# Fitting a nanobody to the helices and loops of TsaE

A protein surface that mixes charged, polar and greasy groups is an awkward thing to cover. Each polar group a binder buries loses its water and needs another partner, while nonpolar patches need side chains of matching shape. This site on TsaE, a tRNA threonylcarbamoyladenosine biosynthesis protein from Candidatus Uhrbacteria, poses both problems. It spans helices carrying His14, Glu15, Ser18, Glu45 and Ala46, and a loop carrying His69 and Pro70.

The target sequence, possibly one domain of the protein: MISNSLEQTKQIAHEFASTLVGGDVVFLEGDLGAGKTTFVQGILEAFGYTEPVRSPTFSIMNMYAIVNHPTIERVIHLDFYRFETPEEIRSLGLEEMMEDKKNVFLIEWPEKGLEKESGIRYTKRIKFTALGDKTREIFF

The starting nanobody: EVQLVESGGGLVQAGGSLRLSCAASGSISGLLGMGWYRQAPGKQRVVVASITTSGLISYSNSVKGRFTISRDNAKNTVYLQMNSLKPEDTAVYYCWLHKYGGIYYWGQGTQVTVSS

Predicted structure:
């Protein structure tokens, strides 16, 4: 899908949010500024969260309580950009948290979390490609 | 205000088929998607299938290849074709509708019972 603005990126994310269920692990792949965090903001807006969303680049994770969804109770937003070793990611213990079917994980820079013994697996993967100043390709 | 009315449930033998319908009435402004979830007695809710306004479809792994969701946009109606039914599919099936802003509606449900 092609997006020509931040608002179009959010609109695509609004509909994508309706496909999410408890237990989903979403990999958000793409370069810096490719629209990943804007897409996360769109997902959370569809779930009724109206405050600005920031990438958790400096925090380990951000958690958002979701009310009134049939199966989702929390959205967990992770950003692996600043991790320097796979061991740092492994120490988070994400496998156990991902077994909780009331959580949805949105992971930016997931390629840093892939290692030989990691149990981090996706259920959905989205690729973001910048095609121009405001233009993005969002591949599902 | 949206109202959802489910129909098409019933008793069926294992291996059989049922088709559920869900008609939406009222304002659908801000519609993002519709779908089905089910709940068996003493069990947690399981989202079975969803379809968005642009036609994105998602299934739970337990029903993939057996169930098909579809939508009639002119009638604001979603369908769930359930084939190769198993006793594990026995549950109350609820239609849900998702609007922008975390607004969800669901109906009273329709019972599906699969006997062995």
């Amino acid at each position: 899908m092609i997006s020509n603005s931040l608002e179009q990126t959010k609109q695509i994310a609004h509909e994508f949010a309706s496909t999410l269920v408890g237990g989903d692990v979403v990999f958000l792949e793409g370069d810096l500024g490719a629209g990943k965090t804007t897409f996360v903001q769109g997902i959370l807006e569809a779930f009724g969260y109206t405050e600005p969303v920031r990438s958790p680049t400096f925090s380990i994770m951000n958690m958002y309580a979701i009310v009134n969804h049939p199966t989702i109770e929390r959205v967990i937003h992770l950003d692996f950009y600043r991790f320097e070793t796979p061991e740092e990611i492994r120490s988070l213990g994400l496998e156990e948290m991902m077994e909780d079917k009331k959580n949805v994980f949105l992971i930016e820079w997931p390629e840093k979390g892939l290692e030989k013994e990691s149990g981090i697996r996706y259920t959905k993967r989205i690729k973001f490609t910048a095609l121009g100043d405001k233009t993005r390709e969002i591949f599902f | 205000e949206v109202q959802l009315v489910e129909s098409g449930g019933g008793l069926v033998q294992a291996g059989g088929s049922l088709r559920l319908s869900c008609a939406a009435s009222g304002s659908i402004s801000g519609l993002l998607g519709m779908g089905w979830y089910r709940q068996a007695p003493g069990k947690q809710r399981v989202v079975v299938a969803s379809i968005t306004t642009s036609g994105l479809i998602s299934y739970s792994n337990s029903v993939k290849g057996r169930f098909t969701i579809s939508r009639d946009n002119a009638k604001n109606t979603v369908y769930l074709q359930m084939n190769s039914l198993k006793p594990e599919d026995t549950a109350v099936y609820y239609c849900w509708l998702h609007k922008y802003g975390g607004i969800y509606y669901w109906g009273q449900g329709t019972q599906v019972t699969v006997s062995s």

Numbering runs sequentially along each chain, without an antibody scheme. Every structure and every change in binding here comes from computation, not experiment. Mutations are always in the binder, and each design is built on and compared with the reference, the best design so far.

## Around the target's Glu15 and Ser18

Consider Thr52Tyr, which is predicted to worsen binding greatly. In the reference, Thr52 of the binder's CDR2 loop lies against the target's Glu15 and hydrogen bonds to it. With tyrosine, no reliable complex emerges. It also has a hydroxyl, but at the far end of a ring that probably does not fit here.

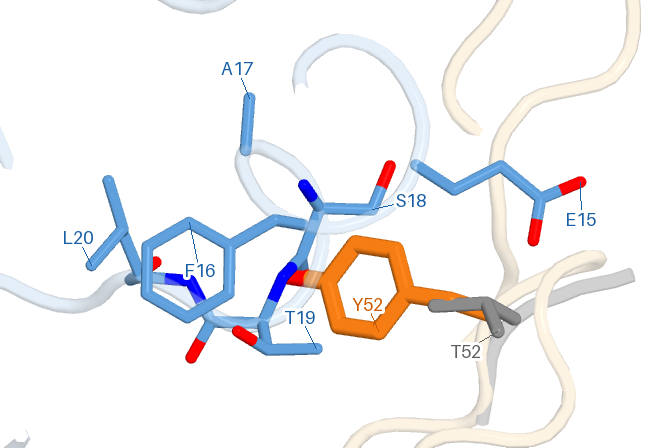
Thr52Tyr overlaid on the reference pose near the target's Glu15, Ser18 and Thr19, with the old side chain gray, the new one orange and the target blue. Each close-up shows one of several predicted models, with close polar atoms joined by dashes; the text goes by what most predictions agree on, which may be fewer bonds.

In silico, Thr52Val with Tyr100Glu and Gly102Ser should lower affinity sharply. Val52 still rests on the target's Glu15 but has no hydroxyl to bond with it. In CDR3, Glu100 gains a hydrogen bond to the target's His14 and loses tyrosine's contact with Glu45, a like charge that may repel it. Ser102 trades a backbone bond with the target's Ala46 for one to the backbone of Phe47. The binder's Thr53 also lets go of Glu15, so the blame is hard to place.

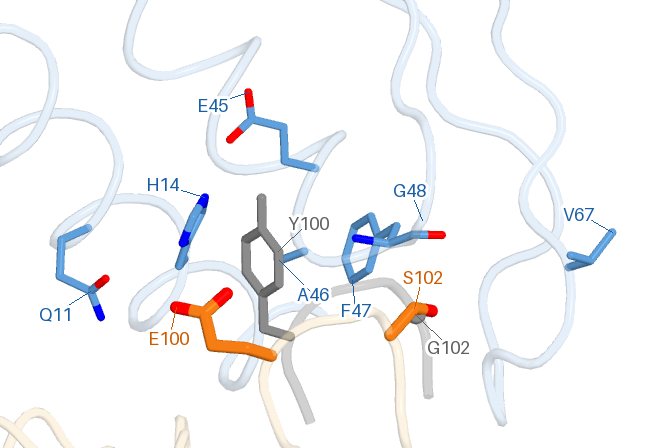
Gly102Ser and Tyr100Glu with the target's His14, Glu45, Ala46 and Phe47.

A change is made in CDR1: Gly33Ala. The predicted outcome is a decline in binding. Glycine and alanine both only graze the target's Ser18, so the contacts offer no explanation. The loop may need glycine's backbone freedom.

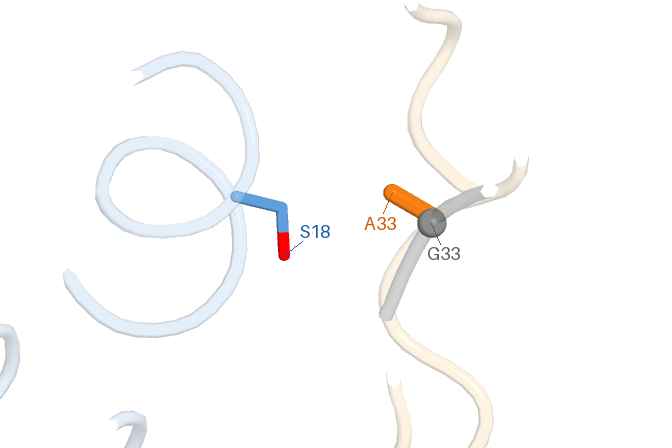
Gly33Ala beside the target's Ser18.

## The target's His14, Ala46 and their surroundings

Consider Leu32Arg, Ser58Ile and Tyr100Pro, which together are expected to weaken binding severely. In the reference, the binder's Leu32 covers the target's His14 and Ala46, Tyr100 lies on His14 and Glu45, and Ser58 skims Thr19 and Lys124. The variant has no dependable pose. A charge on a packing surface or a proline constraining CDR3 could be responsible, but neither is tested alone.

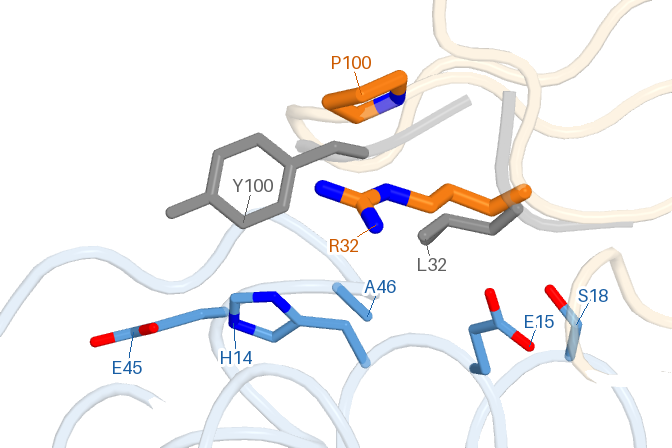
Leu32Arg and Tyr100Pro overlaid on the reference pose near the target's His14, Glu45 and Ala46.

In silico, Ser50Tyr, Tyr100Ser and Tyr104Arg should bring a large loss of affinity. The design adds bulk where the binder's Ser50 brushes the target's Ser18 and Thr19. It also removes CDR3's aromatic rings, Tyr100 from the target's His14 and Glu45 and Tyr104 from His69 and Pro70. Crowding and lost packing are both plausible, though the placement is too uncertain to tell.

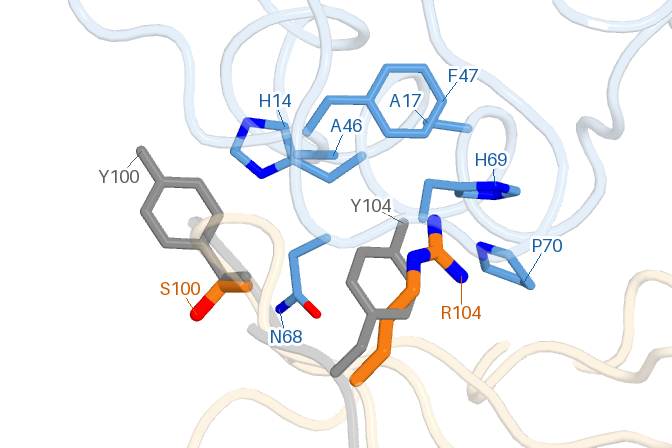
Tyr104Arg and Tyr100Ser with the target's His14, Ala46, His69 and Pro70.

The binder next receives Leu32Phe. The computed outcome is weaker binding. Phenylalanine covers the target's His14 and Ala46 as leucine does, but other binder residues lose their hold: Thr53 its hydrogen bond to Glu15, His98 its packing on Ser18, and Tyr100 its packing on His14. The larger ring seems to nudge its neighbours out of place.

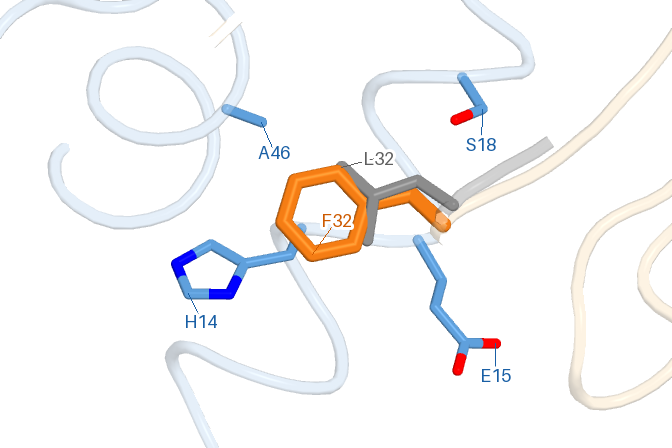
Leu32Phe with the target's His14, Glu15, Ser18 and Ala46.

Consider Thr52His, for which the prediction is much worse binding. Histidine could in principle replace threonine's hydrogen bond to the target's Glu15, yet no convincing complex forms. With the tyrosine result, this suggests that a hydrogen bond donor must also be compact to work here.

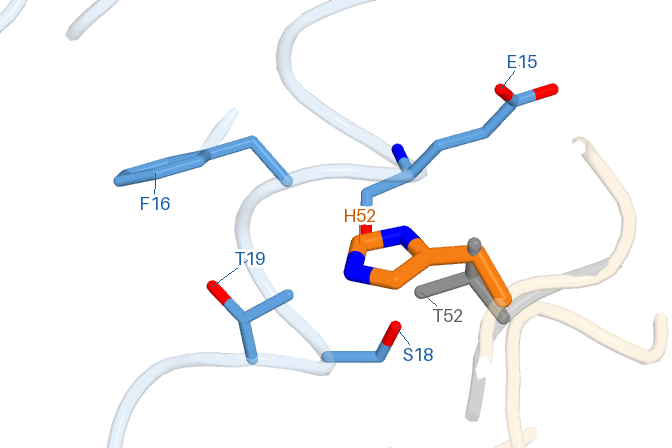
Thr52His near the target's Glu15, Phe16, Ser18 and Thr19.

In silico, Leu32Gln should reduce affinity heavily. Glutamine is close to leucine in size, but brings a polar amide to the patch formed by the target's His14 and Ala46, and the binder's position becomes uncertain. Phenylalanine costs less, so nonpolar character appears to matter even more than exact size.

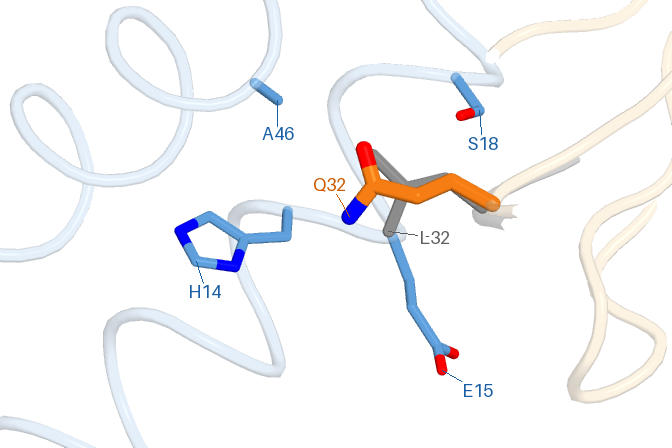
Leu32Gln with the target's His14, Ser18 and Ala46.

Three changes are made together: Leu32His, His98Ala and Tyr100Leu. The modelled outcome is a steep decline in binding. The reference's His98 nestles against the target's Ser18 and Ala46, hydrogen bonding to the serine and to the alanine's backbone. An alanine side chain can make neither bond, and the binder residues flanking the target's His14 change too. No trustworthy pose remains to separate these effects.

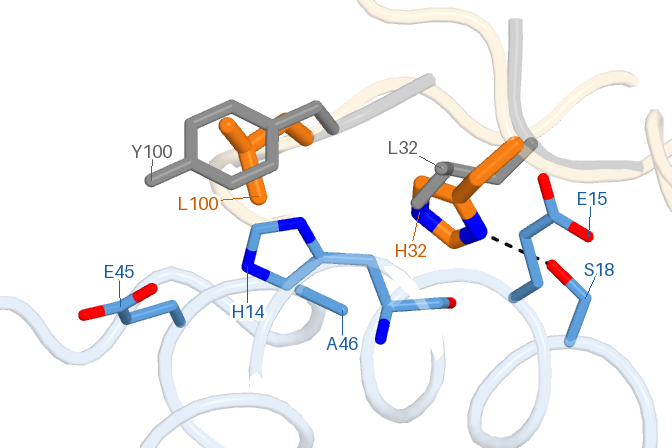
Leu32His and Tyr100Leu near the target's His14, Glu45 and Ala46.

Consider Gly101Ser, which is predicted to worsen binding. The binder's Gly101 makes a backbone-to-backbone hydrogen bond with the target's Ala46, whereas serine bonds to the backbone of Glu45. The exchange is apparently a poor one, perhaps because glycine lets CDR3 turn closely against the helix.

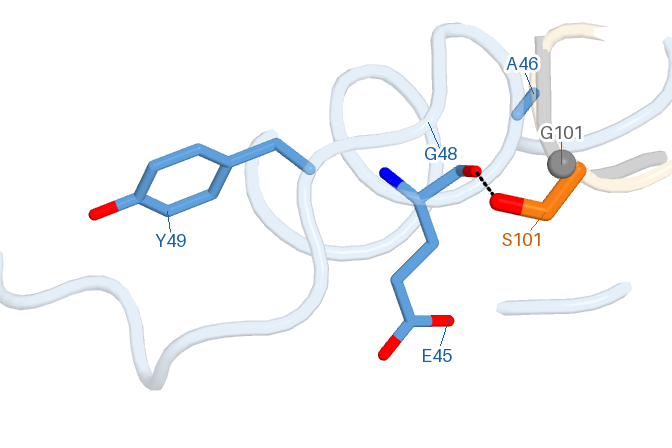
Gly101Ser with the target's Glu45, Ala46 and Gly48.

## CDR2 and the target's Pro70 loop

In silico, Thr53Pro should raise affinity for the target. Proline gives up threonine's hydrogen bond to the target's Glu15 and packs against that residue instead. Elsewhere, the binder's Leu32 gains a backbone hydrogen bond to the target's Ser18, and its Leu56 reaches Phe16. Proline restricts the backbone and may hold CDR2 in a shape that seats well. This design becomes the reference.

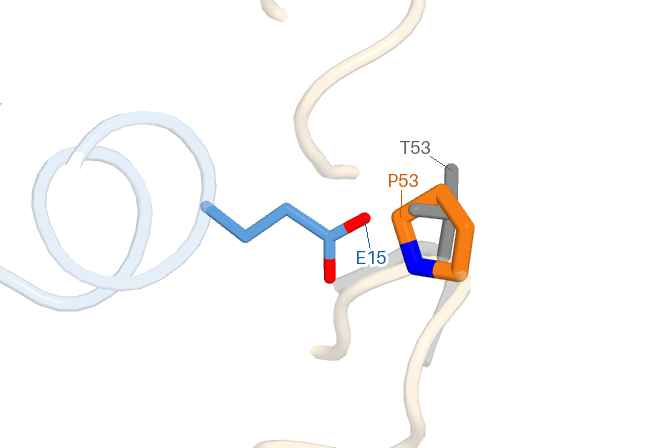
Thr53Pro beside the target's Glu15.

The binder now takes Thr52Tyr, Ser54Tyr and Tyr104Gln. The expected outcome is far weaker binding, with no credible pose. In the reference, the binder's Thr52 and Ser54 both hydrogen bond to the target's Glu15, while Tyr104 rests on His69 and Pro70. Thr52Tyr was damaging on its own, so little can be learned about its companions.

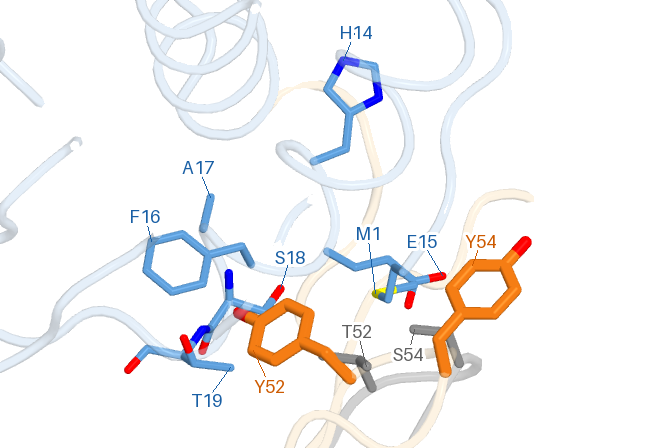
Thr52Tyr and Ser54Tyr overlaid on the reference pose near the target's Glu15, Phe16 and Thr19.

Consider Tyr104Ser, which is computed to worsen binding drastically. Serine keeps a hydroxyl but discards the ring that lies on the target's His69 and Pro70, and the complex can no longer be placed with confidence. Aromatic faces pack well against histidine and proline, so the ring is probably what counts.

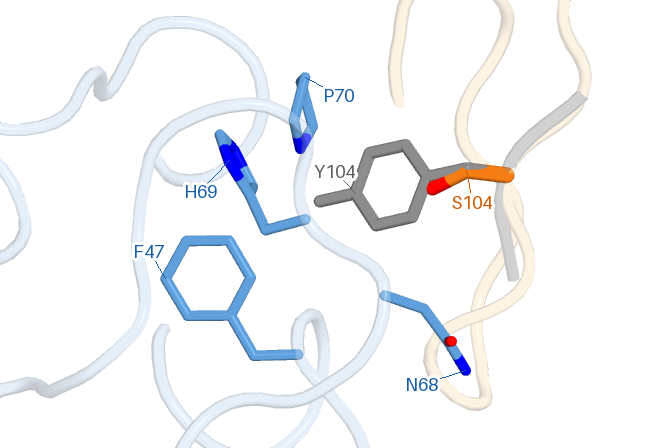
Tyr104Ser overlaid on the reference pose near the target's Phe47, Asn68, His69 and Pro70.

In silico, Thr52Tyr alone, now beside Pro53, should lower affinity by a wide margin. Threonine's bond and packing with the target's Glu15 again give way to an unresolved pose. The neighbouring proline does not seem to make room for a ring.

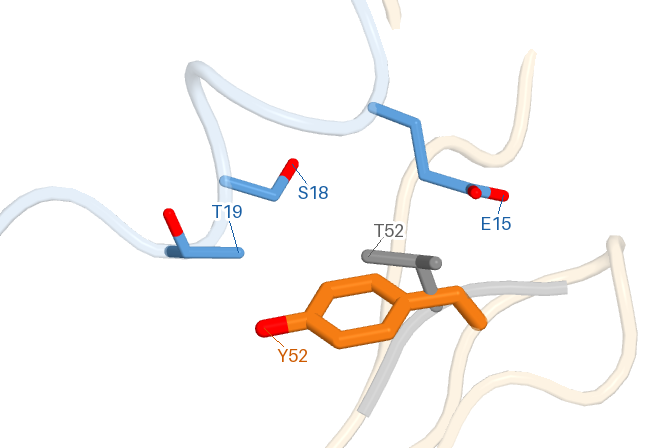
Thr52Tyr near the target's Glu15, Ser18 and Thr19.

A change is made in CDR3: Tyr104Phe. The predicted outcome is an improvement in binding. The ring shifts from the target's His69 and Pro70 to Phe47, Asn68 and His69. The binder's Arg45 and Trp96 pick up contact with Pro70, although its Leu56 leaves the target's Phe16. Losing the hydroxyl may let the ring settle toward nonpolar Phe47. This design is the new reference.

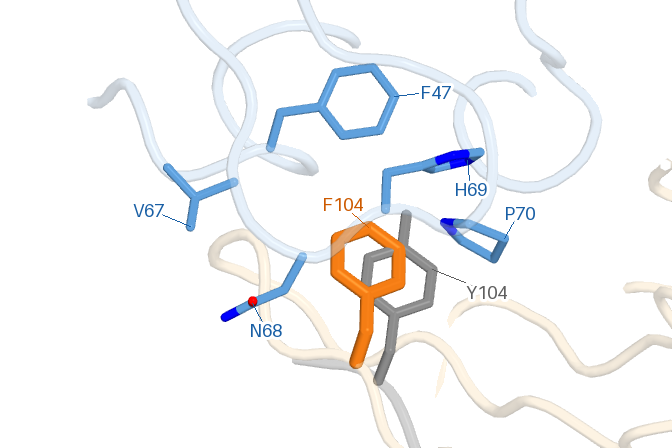
Tyr104Phe with the target's Phe47, Asn68, His69 and Pro70.

Consider Ser50Thr, Ser54Leu and Phe104Tyr, which together are predicted to improve binding. Thr50, like serine, only brushes the target's Ser18 and Thr19. Leu54 gives up the side-chain hydrogen bond to the target's Glu15, keeps the backbone one, and packs on Ile12 and Glu15. The restored Tyr104 touches the target's Asn68 and His69 but not Phe47.

Elsewhere, the binder's Leu56 gains the target's Met1 and Phe16, and its Ser58 bonds to Lys124, while framework residues Arg45 and Val47 lose the target's Pro70 and Thr71 respectively. A broader nonpolar surface on CDR2 is a plausible cause of the gain, but no mutation is isolated. All three carry forward into the reference.

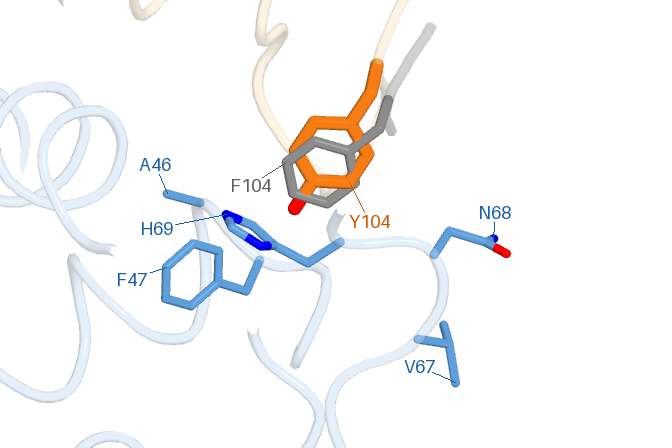
Phe104Tyr with the target's Phe47, Asn68 and His69.

In silico, Leu56Lys with Tyr100Leu and Tyr104Gln should cut affinity sharply. The reference's Leu56 sits among the target's Met1, Glu15, Phe16 and Phe140, a mostly greasy setting where lysine's charge may be costly despite the glutamate. CDR3 also loses its rings against the target's His14 and Glu45, and Asn68 and His69. With no reliable pose, the causes stay entangled.

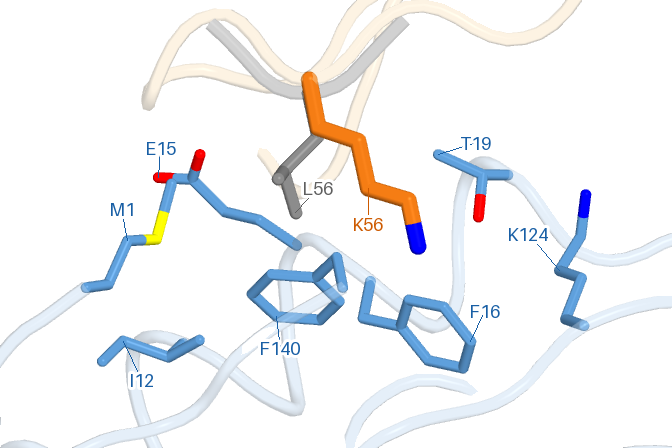
Leu56Lys overlaid on the reference pose near the target's Met1, Glu15, Phe16 and Phe140.

## The whole interface

The best design overall differs from the start by Ser50Thr, Thr53Pro and Ser54Leu, with position 104 back at tyrosine. It is predicted to bind far better than the starting nanobody, and its interface is modelled with confidence.

Its sequence: EVQLVESGGGLVQAGGSLRLSCAASGSISGLLGMGWYRQAPGKQRVVVATITPLGLISYSNSVKGRFTISRDNAKNTVYLQMNSLKPEDTAVYYCWLHKYGGIYYWGQGTQVTVSS

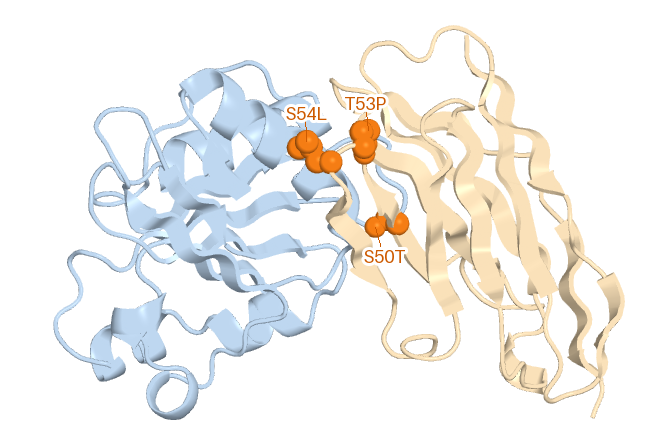
The final complex, with the target pale blue, the binder pale orange and side chains that differ from the start as orange spheres.

Around the target's Glu15, the predictions favor a compact hydrogen bond donor at binder position 52, as threonine provides, and proline at 53. Leucines at 54 and 56 cover the adjacent nonpolar surface of the target's Ile12, Met1, Phe16 and Phe140, though neither is tested alone.

Over the target's His14 and Ala46, they favor a medium-sized nonpolar residue at binder position 32, with leucine the best tried. Glycine is preferred at 33 and 101. The binder's His98, Tyr100 and Gly102 supply hydrogen bonds and packing along the target's helices and look worth keeping, although they change only in combinations. Against the target's His69 loop, position 104 calls for an aromatic ring, either phenylalanine or tyrosine.

The things to avoid, by these predictions, are rings at 52, polar or oversized side chains at 32, added side chains at the glycines, and loss of the ring at 104.